Changing a minibinder against an alcohol dehydrogenase

The starting design is a 64-residue minibinder that lays its third strand alongside a strand of the target, an Enterobacteriaceae alcohol dehydrogenase (possibly just one domain of it). All structures and binding effects here are predicted by computation, and none has been measured.

Target: MLWHKLPKSIYFRRGSLPIALDEVITDGHKRALIVTDRFLFNNGYADQITSVLKAAGVETEVFFEVEADPTLTIVRKGADLANSFKPDVIIALGGGSPMDAAKIMWVMYEHPETHFEELALRFMDIRKRIYKFPKMGVKAKMVAITTTLRYRF

Starting binder: EDKIYLFPDPDGDIFVKWVDEDGNTIAIFQVADPDDDLSEEEVIEIAKEILSDFLDDDPEFIVD

In silico complex, binder last:
């Protein structure tokens, strides 16, 4: 009983803060959107990031509806949140699915006139050389951090 | 010309940093951690896969 009462503290390995998050704070970003899945959100991984960012004066939002096979409907919902929140940095937290969803959300946020069919083809990696994205990073930078089951409880 | 920097953080996690022609950081992606036991070439290939959605050809990688 005793050990299951430990707080859901997550170590980002030996450092308490990955260098990527330290750069967000140092560069003066003010509005961070975290993109993650429900498992990582429910296990407190997003809270570790948002608590550090909030302590540094960064406003945060979390989109945690990403699933293993994200649908276009879910990604559109995430992009709508980005359009209303207006982040200056988008932080993908987790493995491939959160990263892939965040990349598409980032494209939709940076280039709202991108046709949905083009994003679907890029997401499936069928014809990526045909669909070039214009300049990225104008509205928001992107950061991707991997959190694994190896992190301590 | 955009540049891709490969660097470890103090904990041994490996990141790539995508920097535009003006020196602005566009993105930072974690590509490996200490447990992955990857060669430099393997890390670069993973970084290329992650960046392939945004960059057409083999970008210039800078390893300090």
């Amino acid at each position: 009983m005793l050990w299951h009462k430990l707080p859901k503290s997550i170590y980002f390995r030996r450092g308490s803060l990955p260098i990527a998050l330290d750069e967000v704070i140092t560069d003066g970003h003010k509005r961070a959107l975290i993109v993650t899945d429900r498992f990582l959100f429910n296990n407190g991984y997003a809270d570790q990031i948002t608590s550090v960012l909030k302590a540094a004066g960064v406003e945060t939002e979390v989109f945690f509806e990403v699933e293993a096979d994200p649908t276009l409907t879910i990604v559109r919902k995430g992009a709508d949140l980005a359009n209303s929140f207006k982040p200056d940095v988008i932080i993908a937290l987790g493995g491939g699915s959160p990263m892939d969803a965040a990349k598409i959300m980032w494209v939709m946020y940076e280039h709202p006139e991108t046709h949905f069919e083009e994003l679907a083809l890029r997401f499936m990696d069928i014809r990526k050389r045909i669909y070039k994205f214009p300049k990225m990073g104008v509205k928001a930078k992107m950061v991707a951090i991997t959190t694994t089951l190896r992190y301590r409880f | 010309e955009d540049k891709i920097y490969l660097f470890p953080d103090p904990d041994g996690d490996i990141f790539v940093k995508w920097v535009d022609e003006d020196g602005n950081t566009i993105a930072i992606f974690q590509v490996a951690d200490p447990d992955d036991d990857l060669s430099e070439e393997e890390v670069i290939e993973i970084a290329k896969e992650i960046l392939s959605d945004f960059l057409d050809d083999d970008p210039e990688f800078i390893v300090d």

The binder's Ile26, Ile28 and Gln30 form backbone hydrogen bonds with the target strand at Met142 and Ala144. On one side, its Phe7 and Phe15 rest against target Ile19, and its acidic loops reach target Arg13 and Arg150. On the other, binder Trp18, Phe29, Ile50 and Phe54 cover a target surface made of Met99, Lys103, Trp106 and Met136. Each step alters the binder and is compared with the best design so far, whose sequence is kept unless a change is explicitly carried forward.

1. The first changes are D33Q, D35Y and F54Q. Both aspartates form salt bridges with target Arg13, Asp35 also with Arg150, and Phe54 lies against target Lys103, Trp106 and Met136. Predicted affinity falls sharply. The binder shifts, Gln33 and Tyr35 find no stable partner, and Gln54 only grazes target Lys103. Losing charge pairs and hydrophobic cover together probably explains the drop.

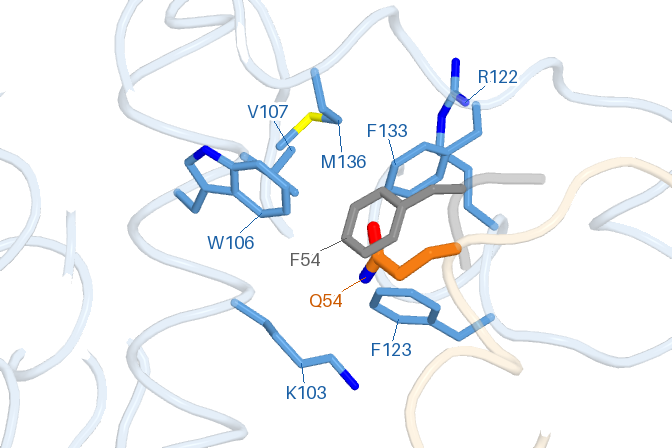
F54Q near target Lys103, Trp106 and Met136, with the old side chain gray, the new one orange and target residues blue. Here and below, any dashes link polar atoms that lie close in one sampled model; the text follows the consensus of the predictions, so the two can differ.

2. Next come Q30I and D56Q. Gln30 hydrogen-bonds to the backbone of target Ala144 and Thr146, while Asp56 pairs with target Lys132. The variant is expected to be a much weaker binder. Ile30 keeps the Ala144 bond but trades Thr146 for target Ser16 and Ala20, and Gln56 touches Lys132 without a salt bridge. The added packing apparently cannot replace the polar interactions.

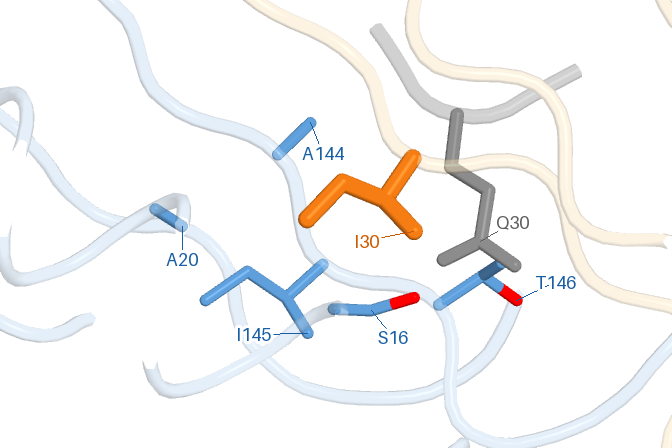
Q30I among target Ser16, Ala20, Ala144 and Thr146.

3. This step combines F15I, D22T and Q30M. Phe15 covers target Ile19 and Ala20, Asp22 brushes target Lys135, and Gln30 bonds to the target's Ala144 and Thr146. The predicted effect is negative. Ile15 reaches only Ile19, and Thr22 has no lasting contact. Met30 keeps its backbone bonds and packs on target Ser16, Leu17, Ala20 and Ile145, but lacks an amide to bond with Thr146. That loss or the smaller residue at 15 may be responsible.

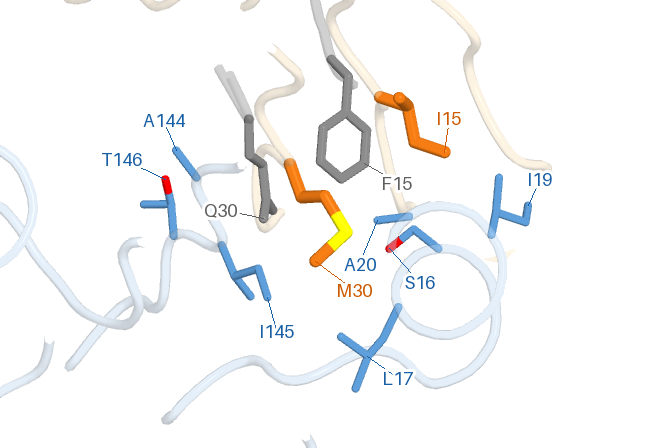
Q30M and F15I beside target Leu17, Ile19, Ala20 and Thr146.

4. K17Y and S52D replace a lysine paired with target Glu23 and a serine hydrogen-bonded to target Arg122 and Lys128. They are predicted to diminish binding greatly. Tyr17 still hydrogen-bonds to Glu23 but offers no opposite charge, and Asp52 loses both partners. The shifted binder also gives up Gln30's bond to target Thr146, so the damage may extend beyond the changed sites.

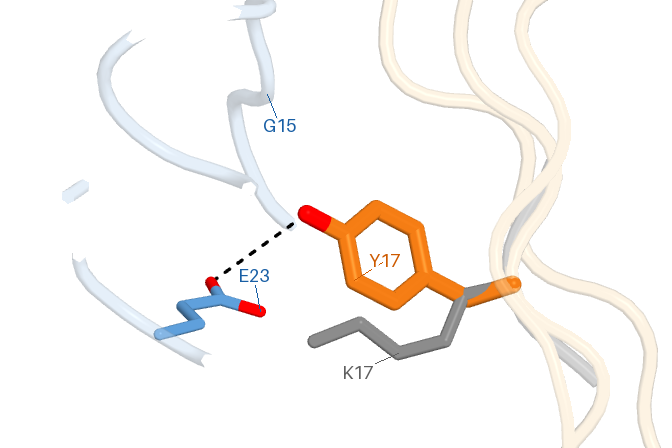
K17Y near target Glu23 and Gly15, with the old binder superimposed on the new pose.

5. W18V, I26R and I50D all act on one face. Trp18 and Ile26 sit against target Trp106 and Met136, and Ile50 against target Met99. Predicted affinity drops steeply. No reliable placement emerges, so the new contacts are unknown. Shrinking a large ring while putting charges against a greasy surface is a plausible cause.

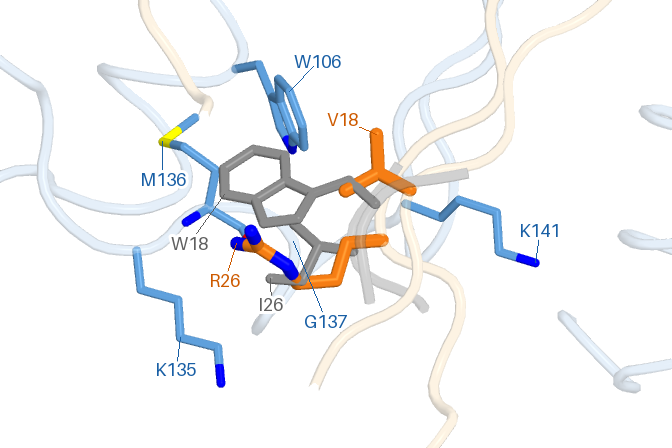
I26R and W18V near target Trp106, Met136 and Lys141.

6. With D13N, T25I and D56A, the residues replaced are Asp13, paired with target Arg13; Thr25, just reaching target Lys141; and Asp56, paired with target Lys132. The changes are expected to reduce affinity. Ile25 packs on Lys141, but Asn13 merely skims target Ser16 and Ala56 has no regular partner. The lost salt bridges likely outweigh the new packing.

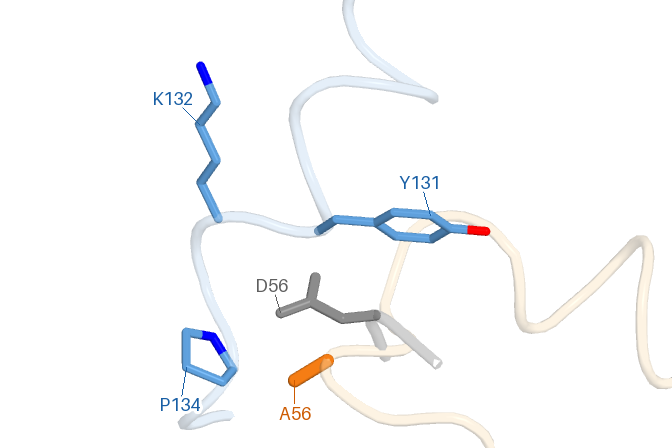
D56A beside target Tyr131, Lys132 and Pro134.

7. D11L is paired with F15I. Asp11 hydrogen-bonds to the backbone of target Gly15, and Phe15 spans target Ile19 and Ala20. The predicted effect is strongly negative. Leu11 bonds to target Arg13 through its backbone, Ile15 again misses Ala20, and binder Gln30 leaves target Thr146. Together with step 3, this suggests that isoleucine fills position 15 poorly, though it is never tested alone.

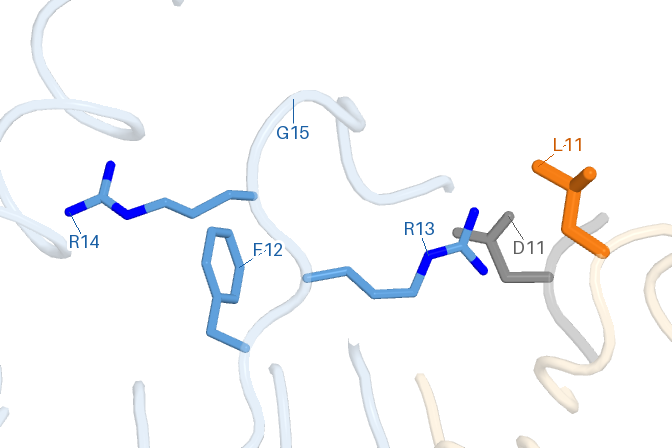
D11L near target Arg13, Arg14 and Gly15.

8. The changes here are F15W and D36S. Phe15 rests on target Ile19 and Ala20, while Asp36 has no steady contact. Predicted affinity rises, and both changes are carried forward. In an adjusted pose, Trp15 keeps those partners and adds target Pro18, while Ser36 stays unengaged. The broader ring covering more of this nonpolar patch is the likelier explanation, although the two changes are not separated.

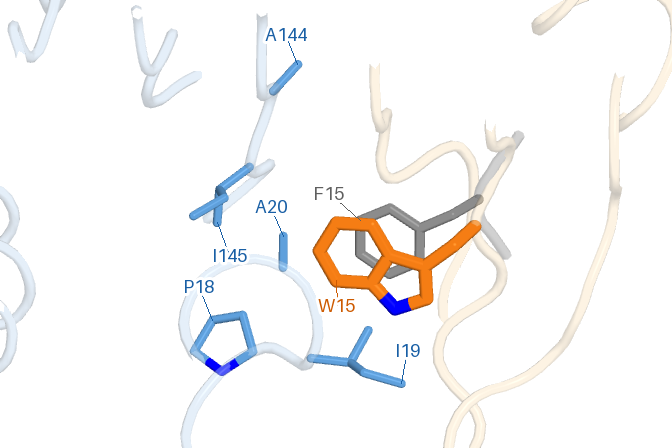
F15W against target Pro18, Ile19 and Ala20.

9. Now D11N, K17R and D53M go in. In the best design so far, Asp11 bonds to target Ser16 and Lys17 pairs with target Glu23. Asp53 forms salt bridges with target Lys103 and Lys128 and also contacts Arg122 and Phe133. The result is expected to be a stronger binder, so all three are carried forward. Asn11 bonds to the backbone of Ser16, Arg17 keeps the salt bridge, Met53 packs on target Lys103 and Phe123, and binder Trp15 now reaches target Ile145. Hydrophobic packing may be worth more at 53 than exposed charge pairs, but the credit cannot be divided.

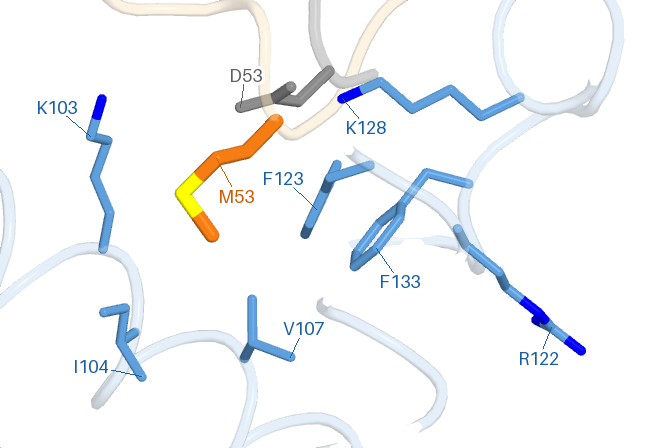
D53M among target Lys103, Phe123, Lys128 and Phe133.

10. S36D, E49R and F54W follow. Ser36 is unengaged, Glu49 hardly reaches target Lys103, and Phe54 nestles among the target's Lys103, Trp106, Val107, Phe133 and Met136. These changes are predicted to diminish binding severely. Asp36 gains a salt bridge with target Arg152, Arg49 holds nothing, and Trp54 exchanges Val107 for target Phe153. Binder Trp15 slips off target Pro18, Ala20 and Ile145, so the bulkier ring at 54 may be displacing the whole binder.

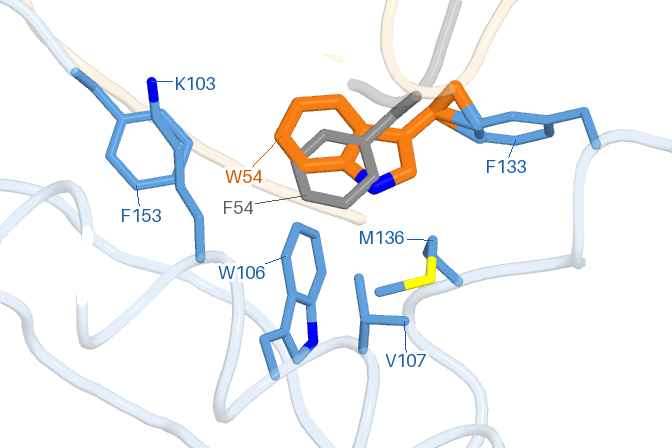
F54W with target Lys103, Trp106, Val107, Phe133 and Phe153.

11. I28V and F29V alter the pairing strand, where Ile28 packs on target Ala20 and Glu23, and Phe29 on target Met99, Met142 and Ala144. Predicted affinity falls a long way. Val28 retains its backbone bonds but loses its packing, and Val29 touches only target Ala144 and Phe153. Valine suits a strand, yet backbone pairing seems insufficient without side chains large enough to fill the space around it.

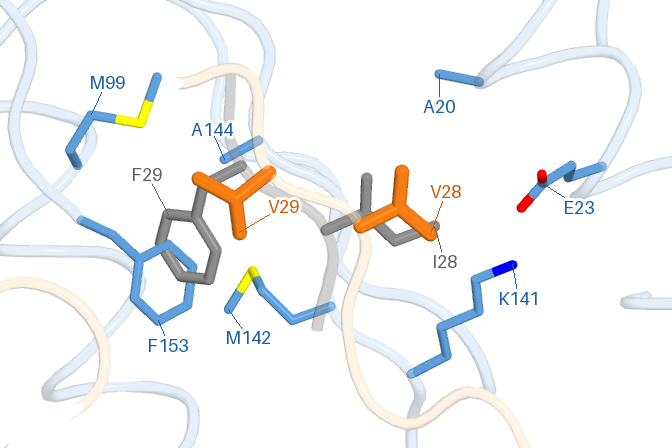
I28V and F29V near target Ala20, Glu23, Met99, Met142 and Ala144.

12. This step makes V31Y, I50W and F54I. Val31 has no stable contact, Ile50 meets target Met99 and Lys103, and Phe54 occupies the site by target Trp106 and Phe133. The variant is expected to be a far weaker binder. Tyr31 grazes target Thr146, Trp50 extends to target Met142 and Ala144, and Ile54 loses Phe133. Binder Trp15 also leaves target Pro18 and Ile145, suggesting that the extra bulk at 50 comes at the expense of fit elsewhere.

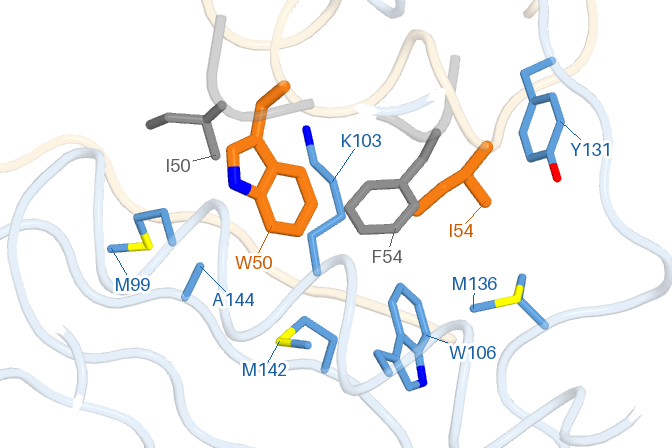
F54I and I50W near target Met99, Lys103, Trp106 and Met142.

13. Next are N24K, T25S and I26P. Asn24 has no partner, Thr25 skims target Glu23 and Lys141, and Ile26 packs on target Trp106 and Met136 while bonding to Met142. Predicted affinity is about unchanged, and the best design so far stands. Lys24 stays free, Ser25 hydrogen-bonds to Lys141, and Pro26 loses Met136 but keeps its other partners. Proline has no backbone NH, so it presumably holds Met142 through its carbonyl.

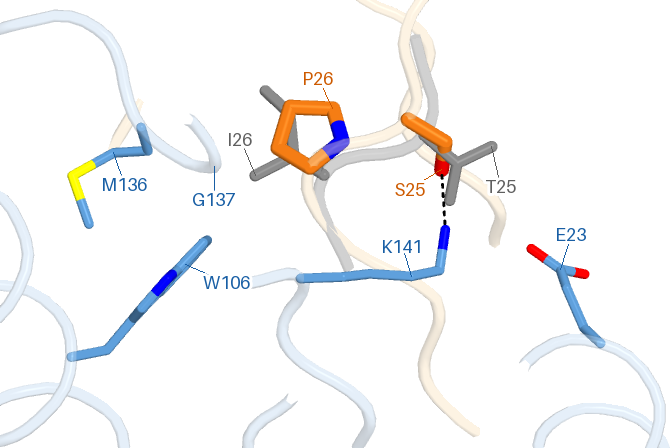
I26P and T25S beside target Glu23, Trp106, Met136 and Lys141.

14. D35E and L55I are conservative changes. Asp35 by now only brushes target Arg150, and Leu55 has no steady contact. The predicted effect is neutral. Neither new side chain engages the target, which fits positions that contribute little in this pose.

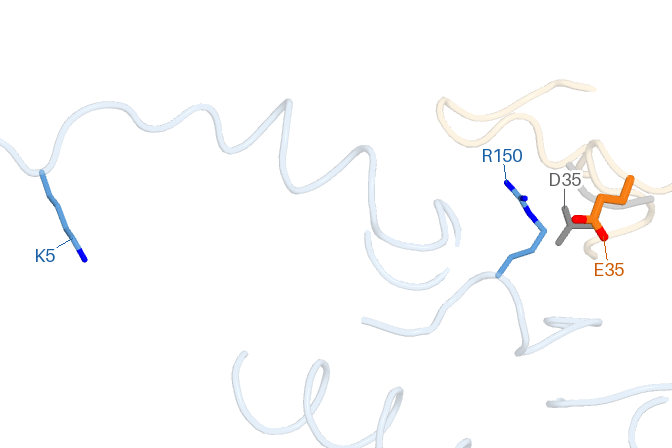
D35E near target Lys5 and Arg150.

15. N11S, I50F and F54I are tried together. Asn11 bonds to target Ser16, Ile50 meets target Met99 and Lys103, and Phe54 sits between target Trp106, Phe133 and their neighbors. They are expected to reduce affinity substantially. Ser11 loses the bond, Phe50 leaves Met99 for target Ala144, and Ile54 retains only target Trp106 and Met136. As in step 12, an aromatic at 50 with isoleucine at 54 seems to unseat the binder, and its Trp15 again loses packing.

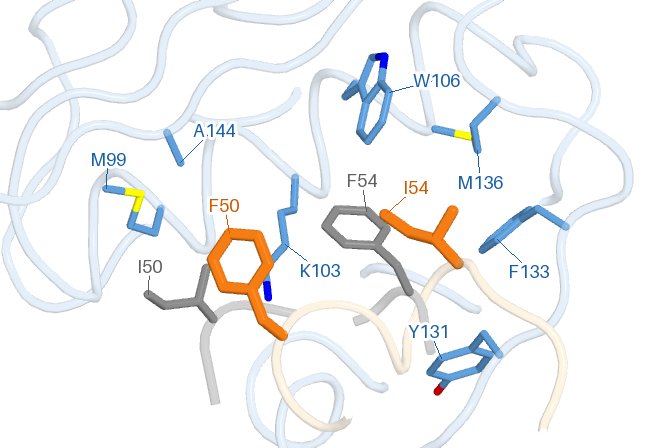
F54I and I50F among target Met99, Lys103, Trp106, Phe133 and Met136.

16. I26P returns, this time with D33S. Ile26 contacts target Trp106, Met136 and Met142, while Asp33 no longer has a regular partner. Predicted affinity holds roughly level. Pro26 keeps all of those contacts despite a shift in pose, and Ser33 just touches target Leu149. A compact nonpolar ring appears to be an adequate substitute at 26.

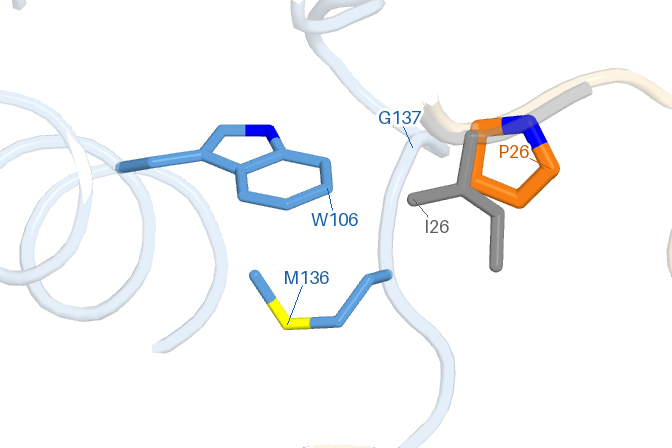
I26P beside target Trp106, Met136 and Gly137.

17. A27E and D57S replace an alanine packed on target Met142 and an aspartate with no steady contact. The predicted effect is heavily negative. The complex cannot be modelled with confidence, so no new contacts can be read. A long, charged side chain in the tight space beside the paired strands is the more likely culprit.

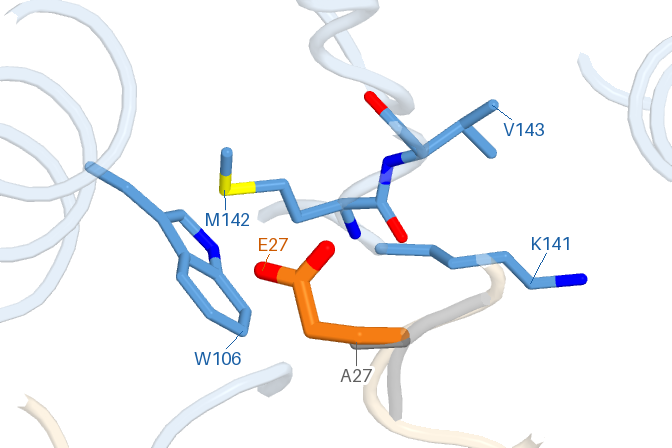
A27E near target Trp106 and Met142, with the variant superimposed on the earlier design's pose.

18. Here the changes are R17K, T25S and D35E. Arg17 pairs with target Glu23, Thr25 lightly touches target Glu23 and Lys141, and Asp35 grazes target Arg150. Predicted binding stays much the same. Lys17 keeps the salt bridge, Ser25 hydrogen-bonds to both of Thr25's neighbors, and Glu35 brushes target Leu149. Either positive residue seems to serve at 17.

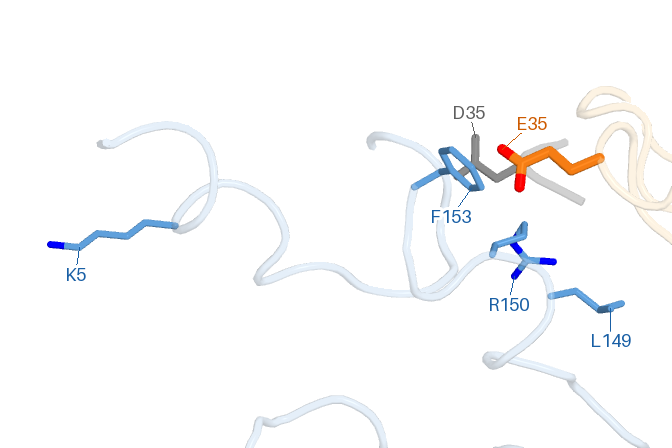
D35E with target Leu149, Arg150 and Phe153.

19. M53L and D56A replace a methionine lying on target Lys103 and Phe123 and an aspartate that no longer holds the target. The variant is expected to bind about equally well. Leu53 moves to target Val107 and Phe133, bonding to the latter's backbone, while Ala56 stays free. One hydrophobic contact apparently substitutes for another. Unlike in step 6, D56A has no salt bridge to break.

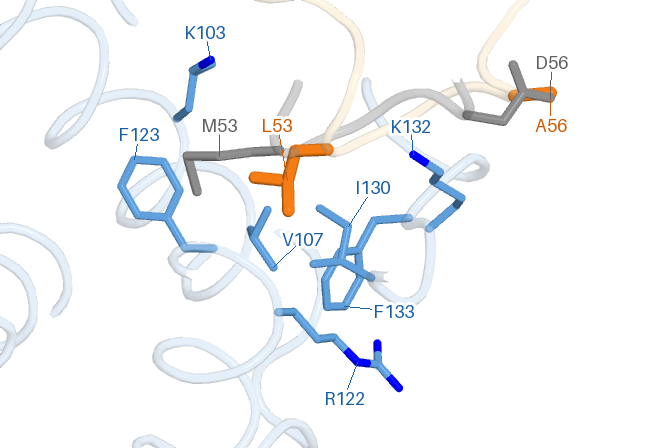
M53L and D56A near target Val107, Phe123, Lys132 and Phe133.

The best design overall comes from step 9 and carries D11N, F15W, K17R, D36S and D53M. It is predicted to bind more strongly than the start, with a confidently modelled interface.

Final binder: EDKIYLFPDPNGDIWVRWVDEDGNTIAIFQVADPDSDLSEEEVIEIAKEILSMFLDDDPEFIVD

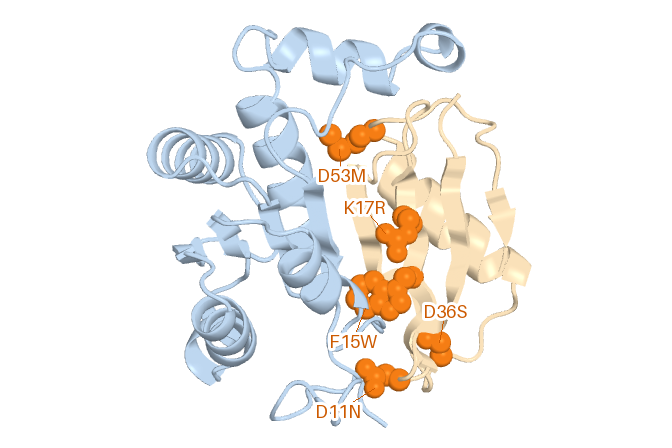
The final complex, with the target pale blue, the binder pale orange and side chains that differ from the start shown as orange spheres.

For this target, the predictions favor a binder strand paired with its Met142 to Thr146, with well-fitted hydrophobic side chains on both sides. Along that binder strand, they favor isoleucine or proline at 26, a small alanine at 27, the bulk of Ile28 and Phe29, and Gln30 to bond with target Thr146.

On one flank, the preferred binder residues are tryptophan at 15, covering target Pro18, Ile19 and Ala20; lysine or arginine at 17, facing target Glu23; and a hydrogen-bonding residue such as asparagine at 11. On the other, the target's Met99, Lys103, Trp106 and Met136 are best served by binder Trp18, Ile50 and Phe54, with methionine or leucine at 53. Binder positions 24, 25, 33, 35, 55 and 56 look tolerant in the final pose.

The predictions argue against charges at binder positions 26, 27 and 50, smaller side chains at 15, 18, 28 and 29, aromatics at 50, and replacing Gln30 or Phe54. Since every step combines changes, these preferences are inferences from patterns rather than isolated effects.